The surface covered by this nanobody lay across helices, a β-strand and nearby loops of a BolA family transcriptional regulator from unclassified Candidatus Gracilibacteria. The structures were computed, and every binding outcome was a prediction drawn from how the modeled interface was rated.

Target, possibly one domain of the protein: MNNLYIEVEKRLRNVFGENVNIDFHDEKGDGKHFYLYIVSDIFEGKSRVERSKVVYSLLDDLLKTDYIHALRLKLKTNSEIIN

Starting nanobody: QVQLQESGGGLVQAGGSLRLSCAASGSISSIDVMGWYRQAPGKEREFVAGITLDGLTFYADSVKGRFTISRDNAKNTVYLQMNSLKPEDTAVYYCAVGDRLLTGSGIRLSDRPHYWGQGTQVTVSS

The predicted pose of the binder on its target:
């Protein structure tokens, strides 16, 4: 699999579910700086660091090999976005 | 709207110490990463230190081992303890609030903070 988006989407949906609200995109247009938005009740009861660790554990190799140079995160529960 | 108010700057001799404070007010319920930037005359603003709501800290290489960032969540205030100060540390120090960023090296503050303080001058004389 050579497509970063397909690989990342697959990994995320395997953990968060097929119908999860995810936005993953290249925010600077350089193939290196990405934004990731996830809304999931898996994050319920988790600190922001704990939520970040969940994502880090899934994408660790992509971050360490610089396929993803930097990833800006928004990780929310459904109750946190009801406004 | 978040307002950031820095304090604690001043003149100090090389080798000395200062403690900066930054108090946040306004719409503070969603603040995650707070940190410090500095700007010396004729230079661009550069990252100094940051801290997450959960207390995870990170530093620029130039200040590691000399500066310590801490956070009082009840007061919505971050502190920067600056020890072993050098003339190169002379700058206006700005408090900033922004998103967290994951990198291969760990968590960082986004390079585009949402809110800035007005700055406090730190001058280190030789």
């Amino acid at each position: 699999m050579n497509n970063l988006y397909i690989e990342v989407e697959k990994r995320l949906r395997n953990v968060f579910g097929e119908n999860v609200n995810i936005d993953f995109h290249d925010e600077k247009g350089d193939g290196k700086h990405f934004y990731l938005y996830i809304v999931s009740d898996i994050f319920e009861g988790k600190s922001r660091v704990e939520r970040s660790k969940v994502v880090y554990s899934l994408l660790d190799d992509l971050l360490k090999t610089d396929y993803i140079h930097a990833l800006r995160l928004k990780l929310k529960t459904n109750s946190e976005i009801i406004n | 709207q978040v307002q950031l108010q820095e304090s604690g700057g001043g003149l100090v001799q090389a080798g000395g110490s200062l403690r900066l404070s930054c108090a946040a007010s306004g719409s503070i319920s969603s603040i995650d990463v707070m940190g410090w930037y500095r700007q010396a005359p004729g230079k661009e603003r550069e990252f100094v230190a940051g801290i997450t709501l959960d207390g995870l800290t990170f530093y620029a290489d130039s200040v590691k081992g000399r500066f310590t960032i801490s956070r009082d969540n009840a007061k919505n205030t971050v502190y920067l303890q600056m020890n072993s100060l050098k003339p190169e540390d002379t700058a206006v120090y700005y408090c900033a609030v922004g998103d967290r960023l994951l990198t291969g090296s760990g968590i960082r503050l986004s390079d585009r903070p949402h809110y800035w303080g007005q700055g406090t001058q730190v001058t280190v004389s030789s």

Numbering is sequential along each chain, without an antibody scheme. Each step mutated the incumbent, the best design so far. The starting nanobody had no convincing placement on the target.

The first step combined Leu53→Tyr in CDR2 with Gly104→Arg in CDR3. Predicted call: enhanced binding. A definite complex appeared, with Tyr53 against the target's helical Arg48 and Arg104 just grazing its Leu63 and Lys64. An aromatic ring makes a good partner for arginine, but neither mutation could be credited separately. Both were carried forward.

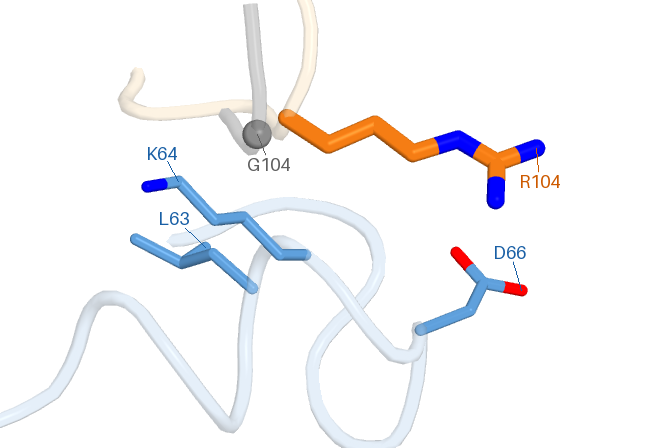
Gly104→Arg near target Leu63, Lys64 and Asp66, with old side chains gray, new ones orange and target residues blue. Here and below, any dashes link polar atoms that lie close in one sampled model; the description keeps to bonds found in a majority of the models.

Ile31→Arg in CDR1 likely disfavored complex formation, and strongly. Ile31 had hydrogen-bonded through its backbone to the target's Arg48, whereas the variant found no reliable pose. Another positive charge so near Arg48 was probably repelled.

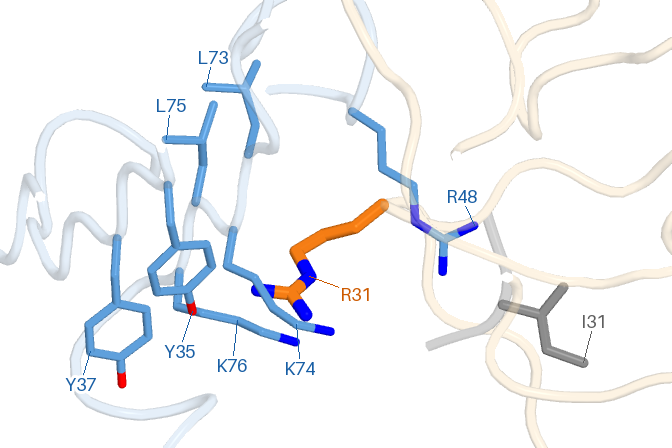
Ile31→Arg, overlaid on the earlier pose, near target Arg48, Lys74 and Lys76.

What Tyr53→Leu plus Asp99→Asn did to predicted binding was weaken it severely. The pair removed the ring beside the target's Arg48 and the CDR3 charge that formed salt bridges with its strand residues Arg72 and Lys74. Either loss could have explained why the complex became uncertain.

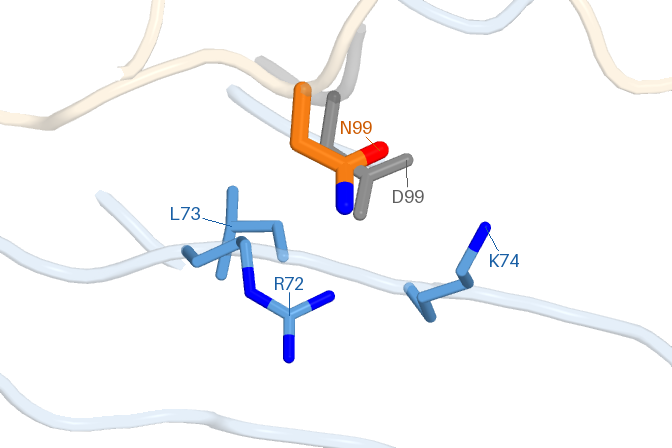
Asp99→Asn, overlaid on the earlier pose, with target Arg72, Leu73 and Lys74.

Asp99→Gly on its own greatly weakened modeled binding. Glycine offered the target's Arg72 and Lys74 neither charge nor packing, and may also have loosened the loop. No clear docking remained.

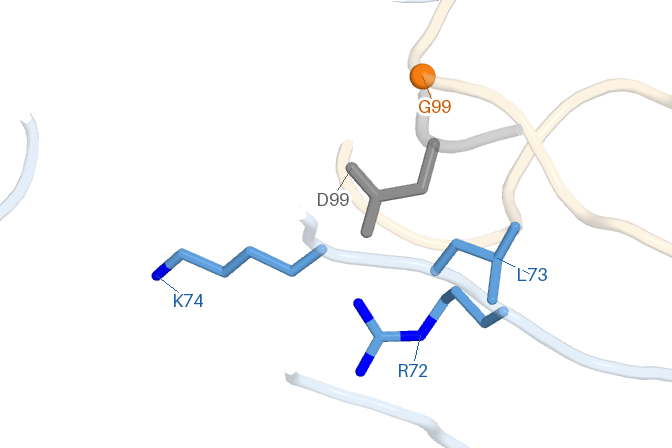
Asp99→Gly beside target Arg72, Leu73 and Lys74.

Next came Asp99→Thr. Predicted call: sharply reduced binding. Threonine kept a small polar side chain facing the target's Arg72 and Lys74, yet the placement again became unreliable. That suggested a hydroxyl could not replace the negative charge.

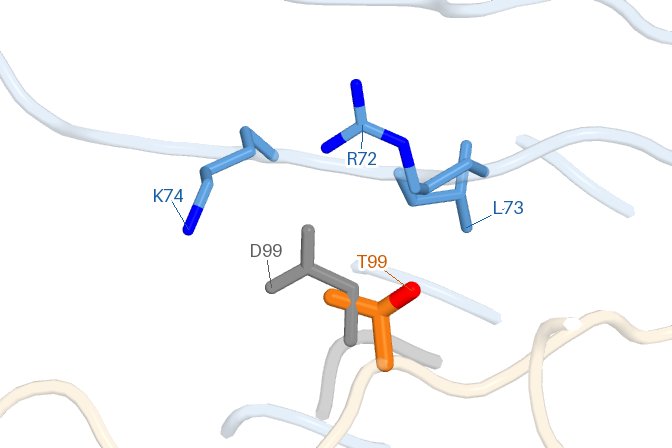
Asp99→Thr, overlaid on the earlier pose, with target Arg72, Leu73 and Lys74.

Asp32→Asn with Leu101→Lys likely hindered complex formation badly. In CDR1, Asp32 had rested against the target's Arg48, while Leu101 in CDR3 lay along its Ala70, Leu71 and Arg72. The variant had no dependable fit. Both mutations made the binder more positive opposite arginines, a plausible cause, though their effects could not be separated.

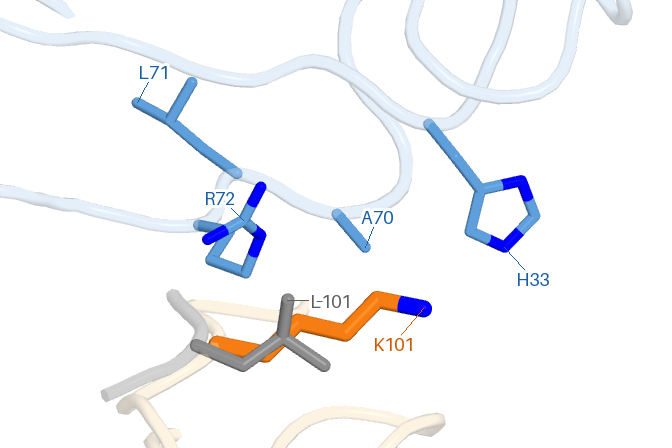
Leu101→Lys, overlaid on the earlier pose, near target Ala70, Leu71 and Arg72.

What Arg100→Met in CDR3 did to computed binding was strengthen it. Methionine kept the packing against the target's Arg48 and Val49 and the backbone pairing with its Leu73, giving up a hydrogen bond to Ser52. Meanwhile, the binder's Thr52 and Leu56 settled against target Val49, and its Asp54 against target Ser47. A long neutral chain presumably filled the space without repelling Arg48. This became the incumbent.

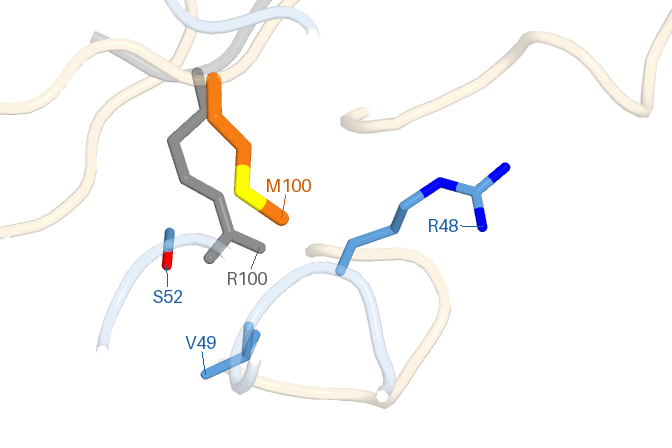
Arg100→Met beside target Arg48, Val49 and Ser52.

Leu102→Lys in CDR3 weakened predicted binding drastically. Leucine had nestled among the target's Tyr56, Leu71 and Leu73, its backbone hydrogen-bonded to that of Leu71. With lysine the complex was no longer well defined, probably because a charge was costly to bury in that hydrophobic pocket.

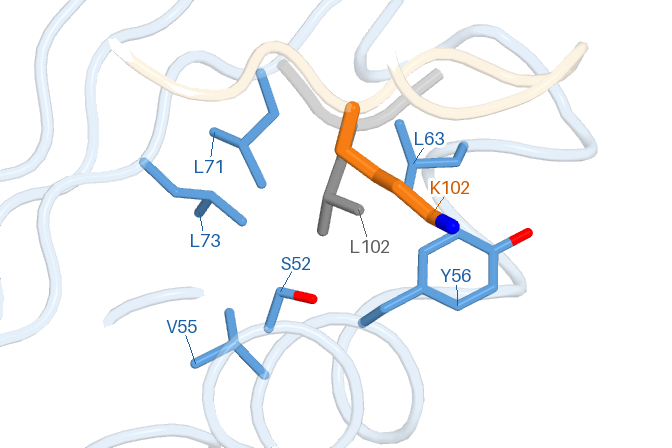
Leu102→Lys among target Val55, Tyr56, Leu71 and Leu73.

The following step paired Ser30→Ala with Leu102→Phe. Predicted call: much poorer binding. Ser30 in CDR1 had only brushed the target's Lys76, whereas Leu102 occupied the pocket between helix and strand. A ring too large for that space was the likelier reason no firm pose emerged, but the pair could not establish it.

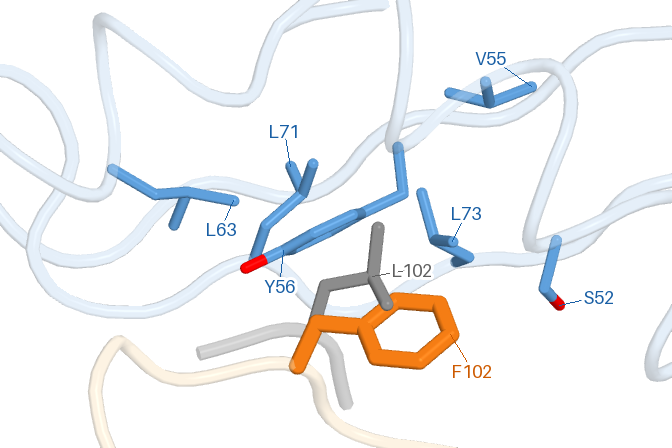
Leu102→Phe among target Val55, Tyr56, Leu71 and Leu73.

Asp99→Gln likely worked heavily against complex formation. Glutamine could offer hydrogen bonds but no salt bridges to the target's Arg72 and Lys74, and the docking became uncertain. Every replacement tried here had been neutral, pointing to charge as the common loss.

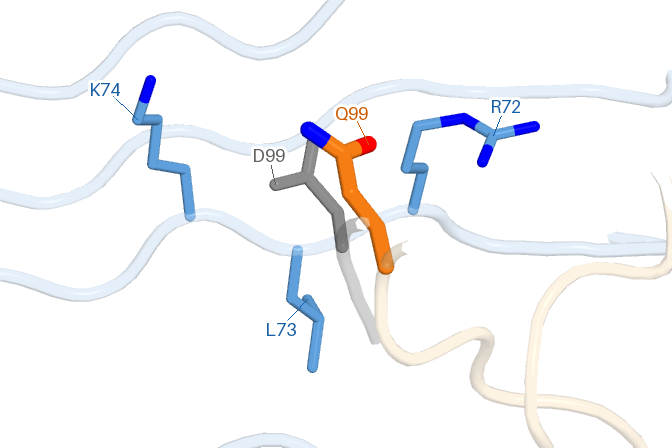
Asp99→Gln beside target Arg72, Leu73 and Lys74.

What Asp54→Pro in CDR2 did to expected binding was cut it steeply. Aspartate had hydrogen-bonded to the target's Ser47 and leaned on Ser47 and Val49, while the proline variant gave no trustworthy complex. Proline lacked the polar group and may also have distorted the loop.

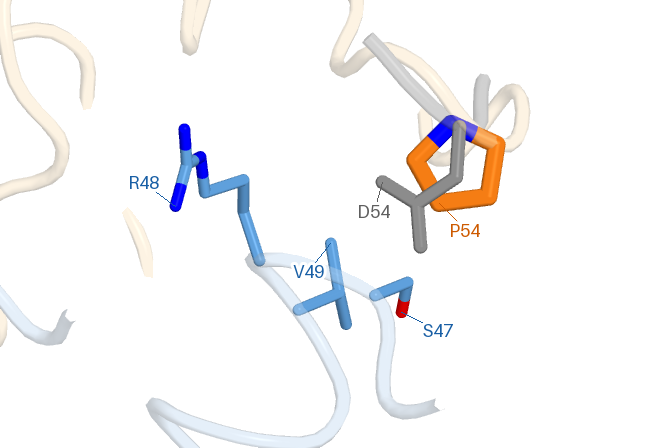
Asp54→Pro near target Ser47, Arg48 and Val49.

Ser29→Ala in CDR1 had essentially no effect on predicted binding. The hydrogen bond to the target's Arg48 came from the backbone, so alanine preserved it. Elsewhere, the binder's Arg104 lost its packing and hydrogen bond with target Lys64, at no evident cost. The incumbent kept serine.

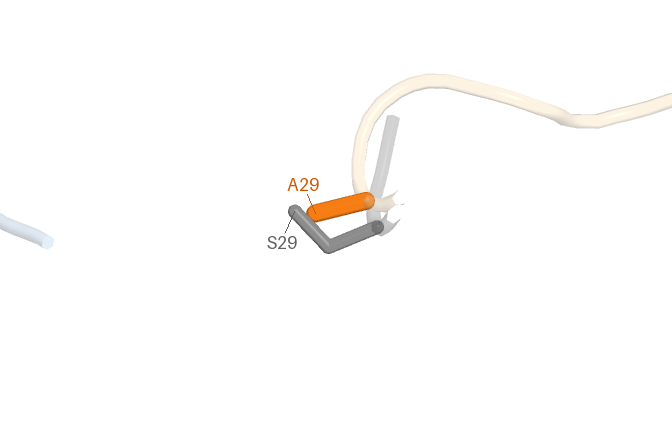
Ser29→Ala, with no target residue close enough to be drawn.

Then came Met100→Lys with Leu101→Phe. Predicted call: greatly reduced binding. Met100 had contacted the target's Arg48 and Val49, and Leu101 its Ala70 and Arg72, but the variant could not be placed with confidence. Lysine restored a positive charge near Arg48. Since arginine there had still allowed a complex, the bulkier ring at 101 may well have contributed.

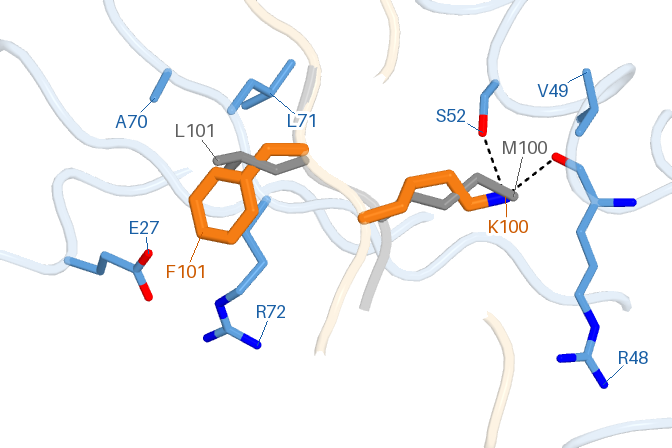
Met100→Lys and Leu101→Phe near target Arg48, Val49, Ala70 and Arg72.

Asp54→Glu with Leu102→Ile likely favored complex formation. The longer Glu54 stayed against the target's Ser47 and traded the hydrogen bond there and the Val49 contact for a salt bridge to Arg48 and a hydrogen bond to its backbone. Ile102 retained leucine's contacts and also reached target Val55 and Leu63, suggesting that its branching suited the pocket.

Around them, the binder's Asp32 gained a salt bridge with target Lys76, Thr103 met target Ala70, and Ile107 met target Ser52. The binder's Ser29 let go of Arg48, and its Thr52 and Leu56 left Val49. Either mutation could have driven the gain, and both entered the incumbent.

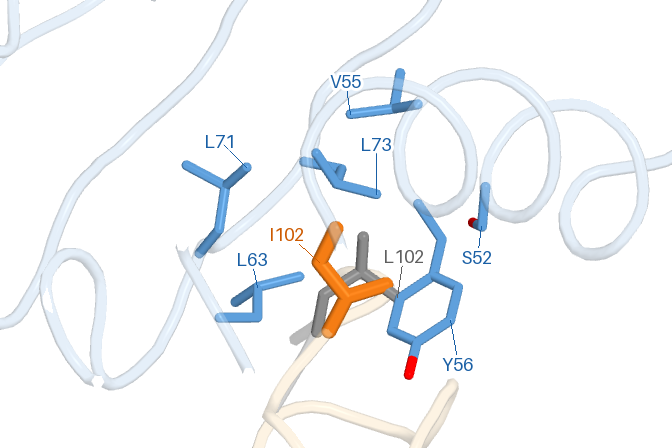
Leu102→Ile among target Val55, Tyr56, Leu63, Leu71 and Leu73.

What Ser29→Pro did to modeled binding was weaken it considerably. Serine had only skimmed the target's Lys76, Glu80 and Asn83, and proline still skimmed Glu80. Such faint contacts did not explain the drop. As alanine had been tolerated, proline's constraint on the CDR1 backbone was a possible cause.

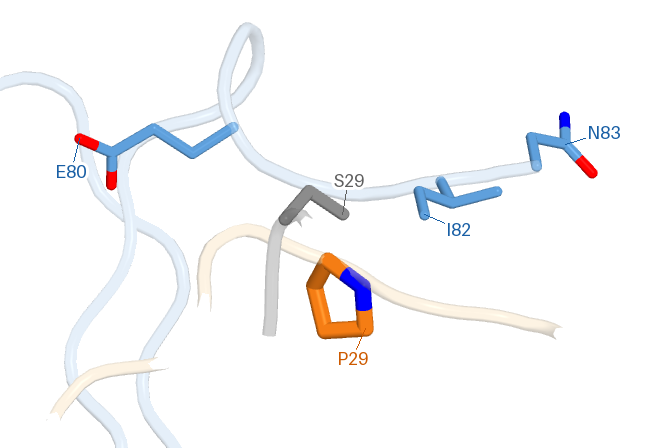
Ser29→Pro near target Glu80, Ile82 and Asn83.

His114→Asn in CDR3 improved predicted binding. Histidine had packed against and hydrogen-bonded to the target's Arg72, whereas asparagine hardly reached Arg72 or Lys74. The contacts did not account for the gain, although a smaller residue may have eased crowding near the binder's Asp99. Asn114 was kept.

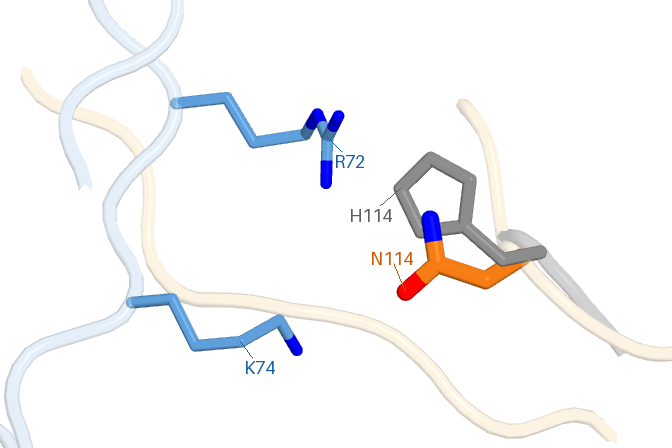
His114→Asn beside target Arg72 and Lys74.

Another step tried Arg112→Asp in CDR3. Predicted call: binding about unchanged. It replaced a like-charge encounter with the target's loop residue Lys28 by a salt bridge. That pairing was perhaps too exposed to water to matter, and the incumbent retained arginine.

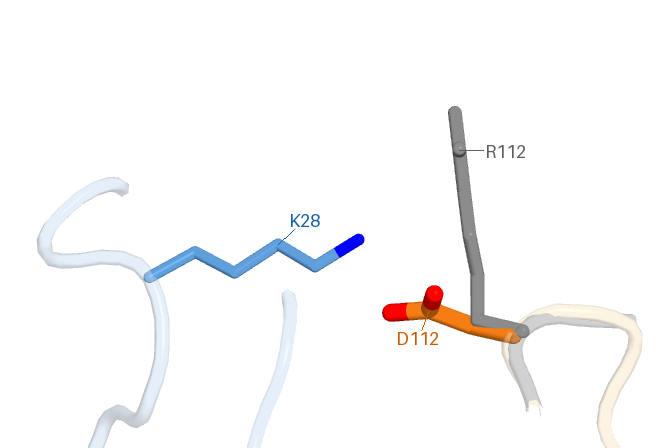
Arg112→Asp beside target Lys28.

Ile102→Phe likely disfavored complex formation by a wide margin. Isoleucine had fitted among the target's Val55, Tyr56, Leu63, Leu71 and Leu73, while phenylalanine left no credible pose. This time the ring was the only mutation, supporting the idea that the pocket had limited room.

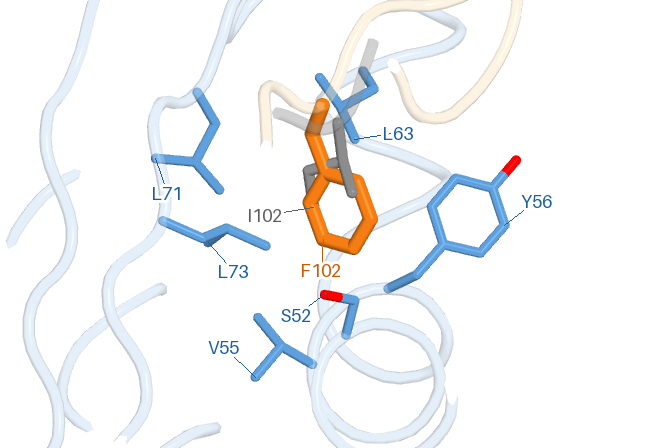
Ile102→Phe among target Val55, Tyr56, Leu63, Leu71 and Leu73.

The best design overall carried Leu53→Tyr, Asp54→Glu, Arg100→Met, Leu102→Ile, Gly104→Arg and His114→Asn. It had a confidently modeled interface and far better predicted binding than the starting nanobody.

Final nanobody: QVQLQESGGGLVQAGGSLRLSCAASGSISSIDVMGWYRQAPGKEREFVAGITYEGLTFYADSVKGRFTISRDNAKNTVYLQMNSLKPEDTAVYYCAVGDMLITRSGIRLSDRPNYWGQGTQVTVSS

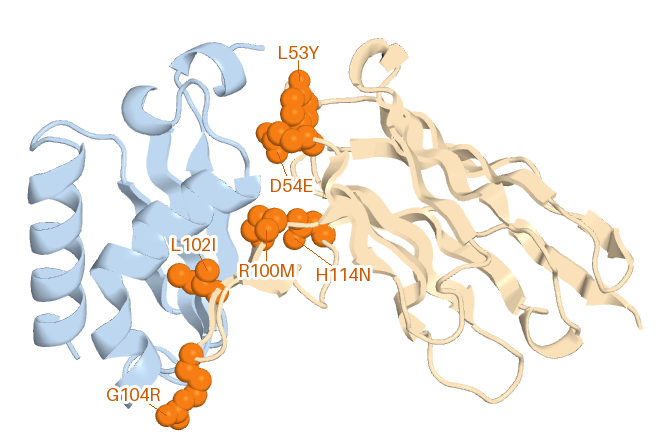
The final complex, with the target pale blue, the binder pale orange and side chains differing from the start as orange spheres.

For this target, the predictions favored acidic and neutral side chains facing its basic residues, with a snug hydrophobic anchor. The clearest preferences were aspartate at binder position 99, bridging target Arg72 and Lys74, and a branched aliphatic residue, isoleucine or leucine, at 102 in the pocket by target Tyr56, Leu71 and Leu73. The backbones of binder residues 100 and 102 paired with the target's strand, and neutral methionine was preferred to arginine at 100. Target Arg48 was surrounded by the binder's Ser30, Asp32, Tyr53 and Glu54, while Leu101 lay against target Arg72, though those choices were supported mainly by contacts and combined mutations. Asparagine was favored over histidine at 114, and the charge at 112 mattered little.

The predictions argued against neutralizing Asp99, putting lysine or phenylalanine at 102, adding positive charge near the target's Arg48, and introducing proline at binder positions 29 or 54.